Student: The target is a bacterial heavy-metal-associated domain-containing protein, or one domain of it: MSKVFLQVEGMSCGSCVKHVTKALNEVPGVDDVAVDLDAGRATVEGSADASALTEALKDAGYPATVDDSVRPA

The starting antibody Fv is: VH: EVQLQQSGAELVKPGASVKISCKASGYTFTNYWMNWVKQSRGKSLEWIGYIAIRLDSTNYNQRFKGKATLTVDKSSSTAYIQLNSLTSEDSAVYYCARGLTDYPRPMDYWGQGTSVTVSS VL: DIVMTQTTSSLSASLGDRVTISCRASQDIEKHLNWYQQKPDGTVKLLLYYTSNLQSGVPSRFSGSGSGTDYSLTISNLEPEDIATYYCQQDDWPPYTFGGGTKLEIK

Predicted starting complex, target first:
Amino acid sequence: MSKVFLQVEGMSCGSCVKHVTKALNEVPGVDDVAVDLDAGRATVEGSADASALTEALKDAGYPATVDDSVRPA
Amino acid sequence: EVQLQQSGAELVKPGASVKISCKASGYTFTNYWMNWVKQSRGKSLEWIGYIAIRLDSTNYNQRFKGKATLTVDKSSSTAYIQLNSLTSEDSAVYYCARGLTDYPRPMDYWGQGTSVTVSS
Amino acid sequence: DIVMTQTTSSLSASLGDRVTISCRASQDIEKHLNWYQQKPDGTVKLLLYYTSNLQSGVPSRFSGSGSGTDYSLTISNLEPEDIATYYCQQDDWPPYTFGGGTKLEIK
């Protein structure tokens, strides 16, 4: 099990949290998603590749980068 | 005094490519996104996609994947759309439009439009 | 894709009238609905965003309302400069789709 930390552009409201959470949960291999709206960060647990996660967010309208400053699980 | 100045009209042959520029001024280019919108003669507006400029990240309407490529030159504050393998269906006016990064994300300022005519 | 429908493709009204332009989404868009004005010369500008927020520099005779799937733009005290085509557009989920437009003519 690994954690991926994502810095997400454009999260400014509660409906953004729902959209980001939905988009990430639809990626195969995702076990859990936590969204920190104030930090603009999503944390994803599971076996999904970071590139699949950022692509899903990109397609949902939330460009994101992997936050390598946080140690993965 | 936000301004988006687009390059001039294009008359091209089928199979060619064109690249349209959109020069931004009056604001910090990298703090916004740039959308592109197509309007065929007598028809509605059709969203092509955007580029999130700071991240250099694109989002395309599926209908335009493979047809359109969105890029930016941050040093000149200029956005571009390249249209490939042109057919008469690509004849339209193309607009650039500035987008906000946070929701709501209206297109708050638009370029003047660039007419592309594909002669057959 | 979310389909945006403006069932009235054109309408005529008199100066000073109040007109309402309707827009319907194929699913709940949670008020993520914008309105644009396109003048006959092709220039486009934002009128309203997030259903009812008036863009800076837009006259207060323009207003918007709606929720769920049903939205409207109201122009009160119609003026000659309001001759234009009006488009709704959703920005809830990509692709960010437009309605078919409503052309306003003044008799």

Where is the site?

Tutor: It spans the target's loops around Glu9 and Pro63 and the neighboring helices, including Lys18 and His19. Every structure and binding verdict here is computed, not measured. Antibody residues carry H: or L: for heavy or light chain, target residues have no prefix, and numbering is sequential along each chain. The template is the best design so far.

Student: Where does H:threonine 58 to glutamine with H:aspartate 102 to tyrosine stand against the template?

Tutor: Behind it in predicted binding. Originally H:Thr58 grazes Lys58 and H:Asp102 rests against Ser12. The mutant cannot be placed reliably, so contacts offer no explanation.

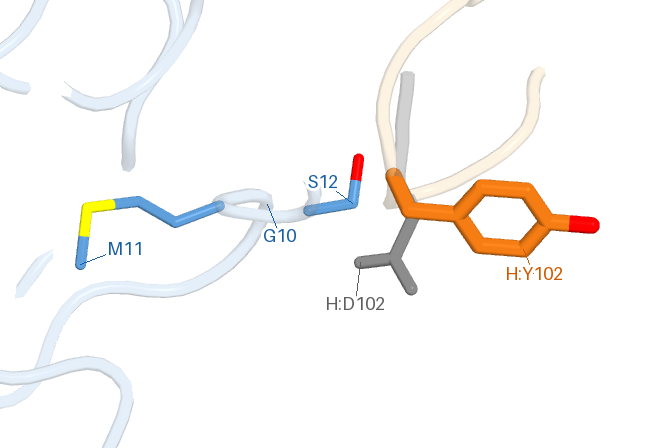
H:aspartate 102 to tyrosine, with the old side chain gray, the new orange, and target Gly10, Met11 and Ser12 blue. Dashes in these pictures mark polar contacts in a single prediction; the text follows the consensus of the predictions, so the two can differ.

Student: Suppose someone swaps H:tyrosine 103 to methionine and L:glutamate 30 to methionine. Is that an upgrade?

Tutor: No, a predicted wash, so the template stays. H:Met103 keeps the backbone hydrogen bond to Ser12 and contact with Cys16 but loses Tyr62. L:Met30 trades a Lys18 salt bridge for packing against Ser15.

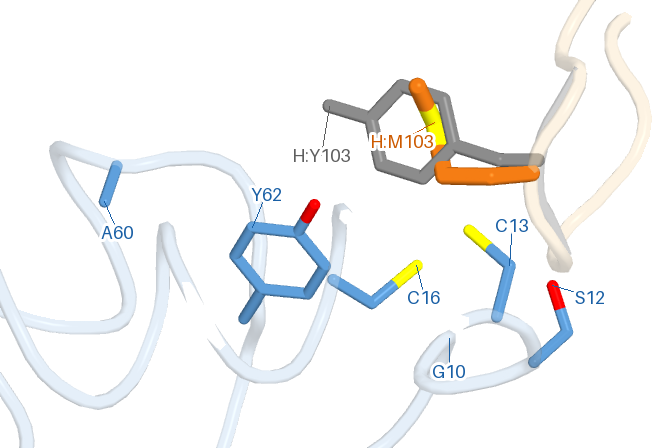
H:tyrosine 103 to methionine, beside Ser12, Cys16 and Tyr62.

Student: Is H:tyrosine 103 to valine with L:tryptophan 93 to tyrosine an improvement or a regression?

Tutor: A predicted improvement, and both mutations enter the template. H:Val103 gives up Tyr62 but gains Cys13 and a backbone-to-backbone hydrogen bond with Gly10. L:Tyr93 keeps His19 and Ala60 while losing Lys22, and L:Asp92 adds a backbone bond to His19. Smaller side chains may let both loops settle closer.

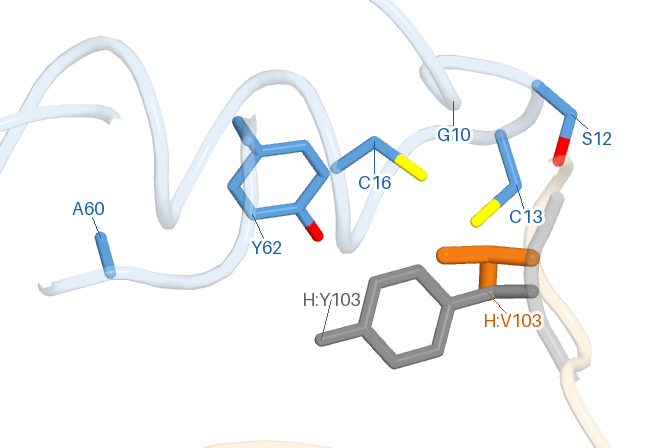
H:tyrosine 103 to valine, beside Gly10, Cys13 and Cys16.

Student: Where does L:histidine 32 to serine with L:tyrosine 93 to threonine stand?

Tutor: Behind the template, as modelled. L:His32 hydrogen-bonds to Ser15, and L:Tyr93 lies against His19 and Ala60. Neither replacement holds a lasting contact, probably for lack of reach.

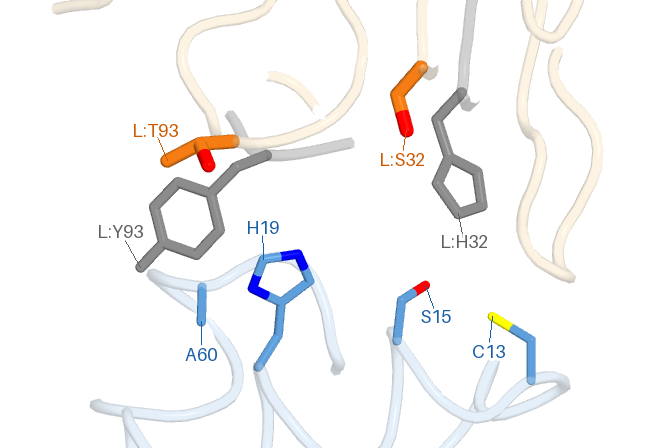
L:histidine 32 to serine and L:tyrosine 93 to threonine, near Ser15, His19 and Ala60.

Student: Would H:leucine 55 to serine with L:tyrosine 93 to tryptophan be an upgrade?

Tutor: No, a predicted downgrade. Serine replaces leucine's packing against Glu9 and Pro63 with a hydrogen bond to Glu9. Tryptophan regains Lys22 and bonds to His19, while L:Glu30 loses its bond to Ser15. The new bonds may not repay those losses.

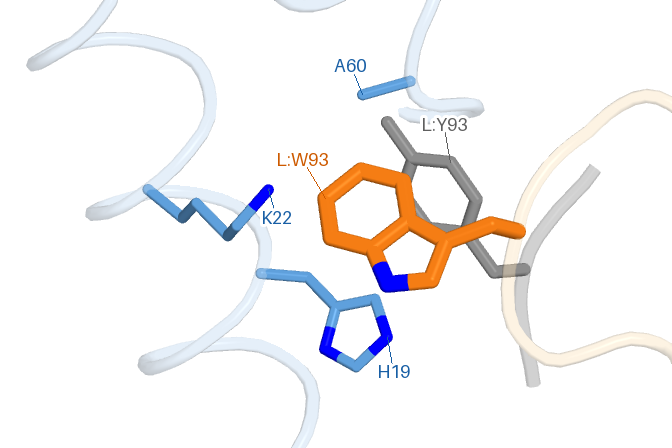
L:tyrosine 93 to tryptophan, beside His19, Lys22 and Ala60.

Student: Does H:tyrosine 50 to lysine with H:aspartate 102 to tyrosine improve binding or set it back?

Tutor: The prediction is a setback. H:Tyr50 skims the stretch around Gly61, whereas lysine bonds to Gly61's backbone. H:Arg105 shifts its bond from there to Gly10, and H:Val103 loses its own Gly10 bond, suggesting a disturbed network. Position H:102 makes only glancing contact either way.

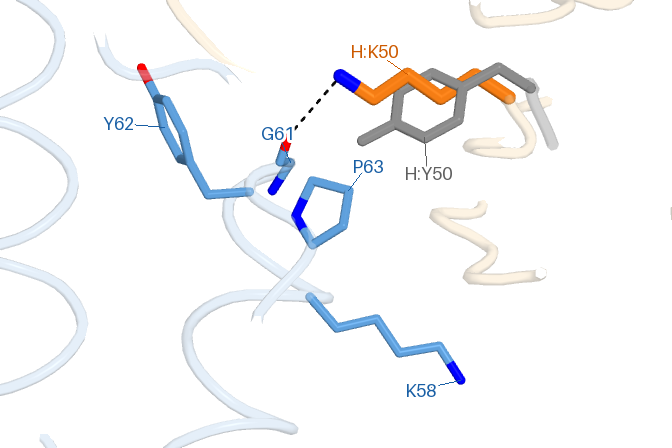
H:tyrosine 50 to lysine, near Gly61, Tyr62 and Pro63.

Student: Where does H:threonine 101 to valine stand?

Tutor: Ahead in predicted binding, so it joins the template. Threonine only brushes Gly10, whereas valine packs against Glu9, and H:Trp33 gains a hydrogen bond to that glutamate. Replacing a hydroxyl with a methyl may suit the carbon portion of Glu9.

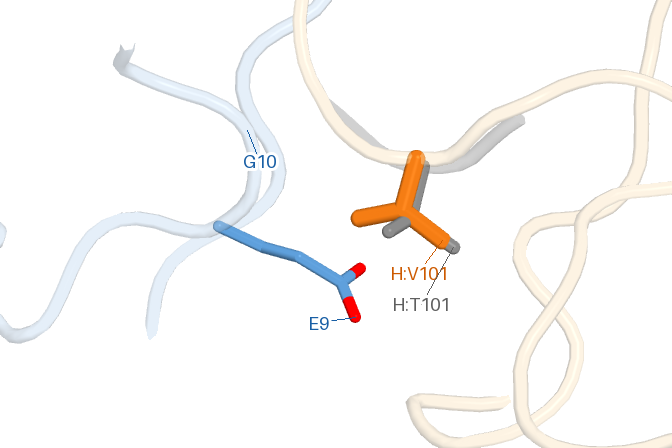
H:threonine 101 to valine, beside Glu9 and Gly10.

Student: Suppose we change H:arginine 54 to glycine and H:leucine 55 to phenylalanine. An upgrade?

Tutor: No, a computed downgrade. Phenylalanine keeps Glu9 and Pro63 and adds Ala64 and Thr65, while glycine loses arginine's light touch on Glu9. Removing a positive charge near that acid may hurt, or the ring may fit poorly.

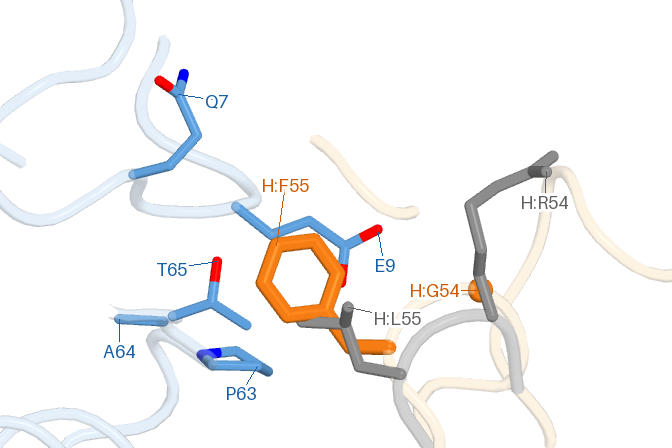
H:arginine 54 to glycine and H:leucine 55 to phenylalanine, near Glu9, Pro63 and Thr65.

Student: Is H:tryptophan 33 to lysine with H:tyrosine 50 to threonine an improvement or a regression?

Tutor: A large predicted regression. Tryptophan bonds to Glu9 and covers it and Pro63, while lysine hardly reaches either, despite its complementary charge. H:Thr50 falls out of contact, and H:Asn59 loses its bond to Lys58's backbone. Removing both rings probably hollows out this patch.

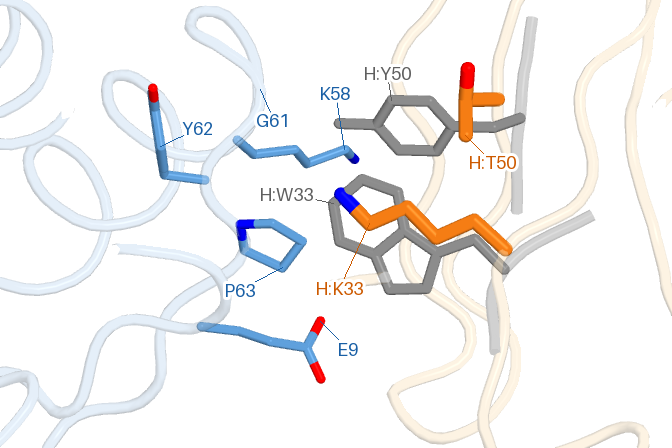
H:tryptophan 33 to lysine and H:tyrosine 50 to threonine, near Glu9, Lys58 and Pro63.

Student: How does H:leucine 55 to tyrosine with H:aspartate 102 to glutamate compare with the template?

Tutor: Far behind, by prediction. Tyrosine adds Thr65 to leucine's contacts, and glutamate reaches Gly10 as well as Ser12. These gains do not explain the drop.

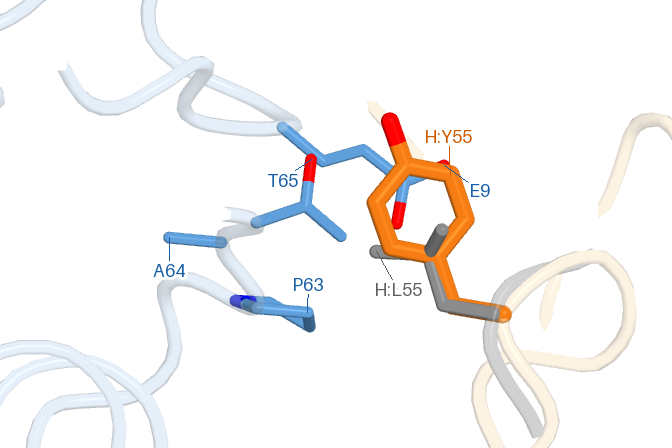
H:leucine 55 to tyrosine, beside Glu9, Pro63 and Thr65.

Student: Would H:serine 57 to tyrosine be an upgrade?

Tutor: No, a steep predicted downgrade. Serine sits against Pro63, and the mutant has no dependable bound arrangement. Lack of room for a ring is plausible, though only an inference.

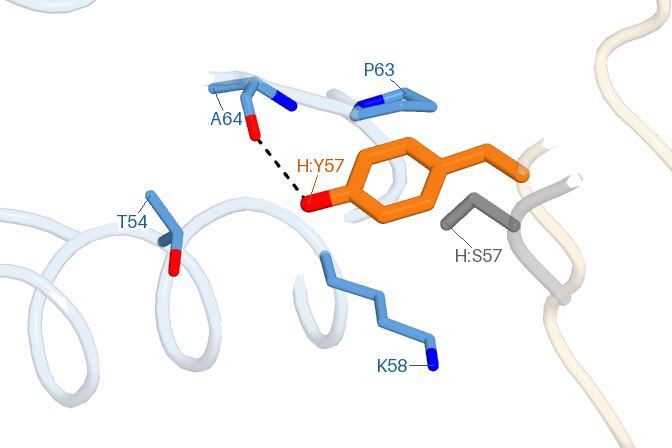
H:serine 57 to tyrosine, near Lys58, Pro63 and Ala64.

Student: Is H:leucine 55 to isoleucine with H:threonine 58 to alanine a step forward or back?

Tutor: Back, as modelled. Isoleucine keeps Pro63 but exchanges Glu9 for Thr65, while alanine's backbone bonds to Lys58, which threonine only grazes. H:Trp33 stops packing against Glu9 and the light chain loses contacts with Ser15, suggesting a wider shift.

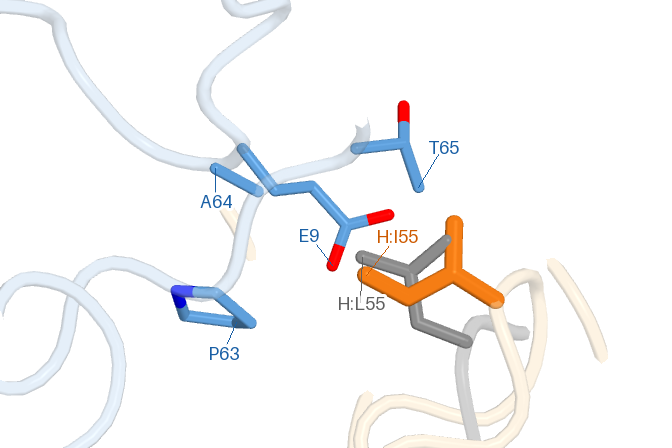
H:leucine 55 to isoleucine, beside Glu9, Pro63 and Thr65.

Student: Where does H:valine 101 to alanine with H:valine 103 to tyrosine stand?

Tutor: Behind in predicted binding. Alanine still meets Glu9, but tyrosine, while regaining Tyr62, gives up Cys13 and the Gly10 backbone bond. That fits a preference for valine at H:103 without isolating it.

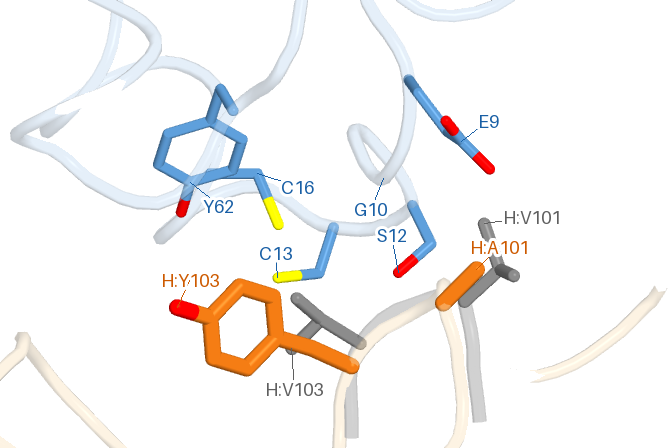
H:valine 101 to alanine and H:valine 103 to tyrosine, near Glu9, Gly10 and Tyr62.

Student: Suppose someone swaps H:asparagine 31 to serine and H:tryptophan 33 to tyrosine. Is that an upgrade?

Tutor: Yes, a predicted upgrade, and both are kept. Position H:31 makes no lasting contact either way, and H:Tyr33 preserves tryptophan's interactions with Glu9 and Pro63. H:Tyr50 gains a bond to Gly61's backbone, and H:Val103 exchanges Cys13 for Tyr62. The smaller ring may let its neighbors settle, though serine could contribute.

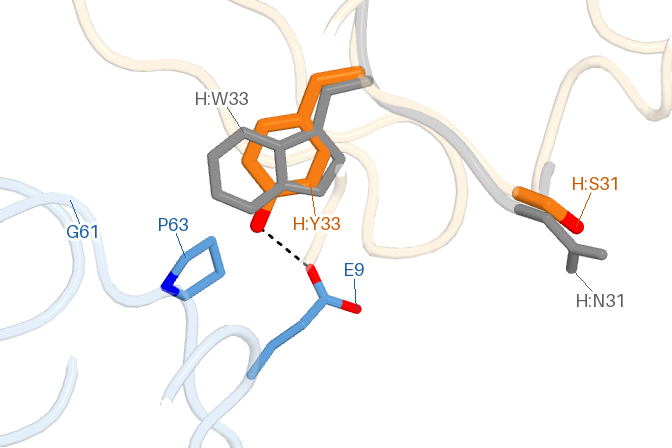
H:asparagine 31 to serine and H:tryptophan 33 to tyrosine, with Glu9, Gly61 and Pro63.

Student: Is H:arginine 105 to histidine with L:glutamate 30 to aspartate an improvement or a regression?

Tutor: A large computed regression. Histidine loses arginine's bond to Gly61's backbone. Aspartate keeps glutamate's charge but loses its Lys18 salt bridge and Ser15 hydrogen bond. Both replacements seem too short.

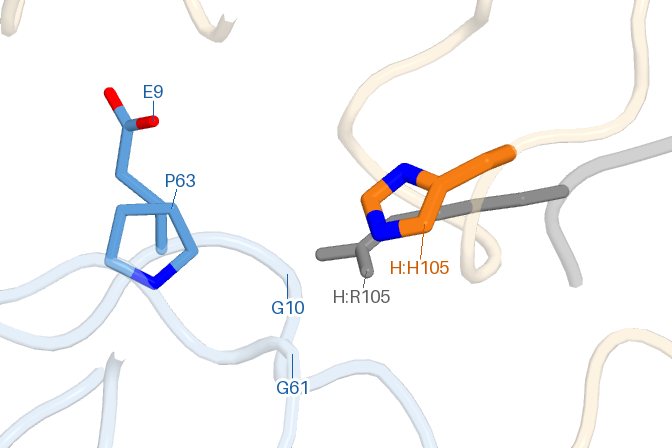
H:arginine 105 to histidine, near Glu9, Gly10 and Gly61.

Student: Where does L:glutamate 30 to tyrosine with L:proline 94 to valine stand?

Tutor: Behind the template, by prediction. Tyrosine lies against Ser15 and Lys18 and hydrogen-bonds to the lysine, but cannot form a salt bridge. Valine adds Gly61 to proline's Ala60 contact. Losing the charge or proline's rigidity may outweigh the extra packing.

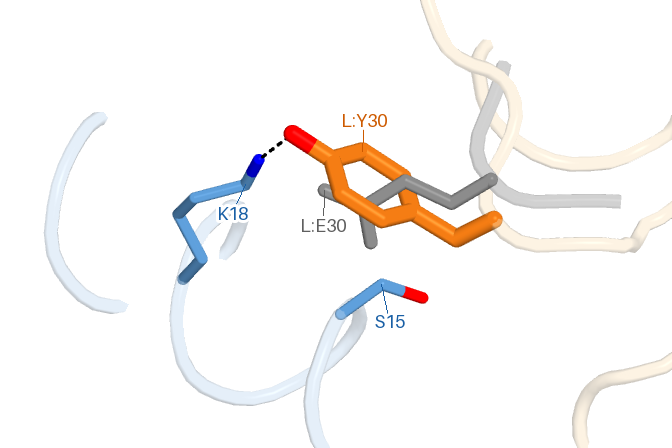
L:glutamate 30 to tyrosine, beside Ser15 and Lys18.

Student: Which design is best overall?

Tutor: The one carrying H:Ser31, H:Tyr33, H:Val101, H:Val103 and L:Tyr93. Its predicted binding is far better than the starting design's, with moderate confidence in the interface: VH: EVQLQQSGAELVKPGASVKISCKASGYTFTSYYMNWVKQSRGKSLEWIGYIAIRLDSTNYNQRFKGKATLTVDKSSSTAYIQLNSLTSEDSAVYYCARGLVDVPRPMDYWGQGTSVTVSS VL: DIVMTQTTSSLSASLGDRVTISCRASQDIEKHLNWYQQKPDGTVKLLLYYTSNLQSGVPSRFSGSGSGTDYSLTISNLEPEDIATYYCQQDDYPPYTFGGGTKLEIK

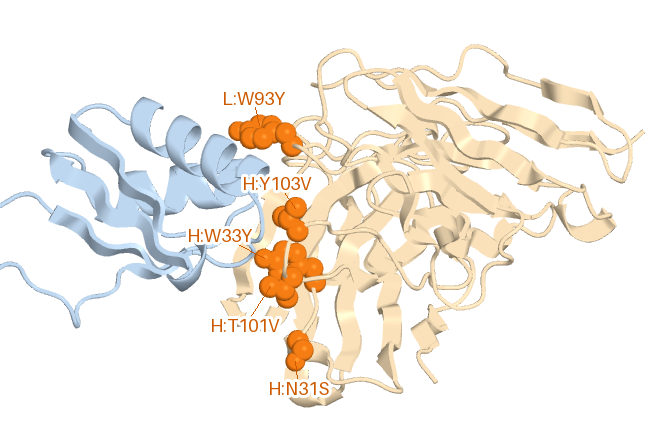
The final complex, target pale blue and binder pale orange, with changed side chains as orange spheres.

Student: What does this target want from a binder?

Tutor: Around Glu9 and Pro63, the predictions favor hydrogen-bonding aromatics at H:33 and H:50, leucine at H:55, a small residue at H:57 and valine at H:101, with H:Arg54 pairing with Glu9. They favor bonds to the target's backbone from compact H:Val103, long H:Arg105 and H:Asn59. On the helical side, they favor L:Glu30 reaching Lys18, L:His32 at Ser15, and L:Asp92 and L:Tyr93 at His19.

They disfavor tyrosine at H:57, replacing H:Leu55, and shortening the long polar side chains, and extra contacts alone promise nothing. Only H:57 and H:101 are mutated singly, so the other preferences are less certain.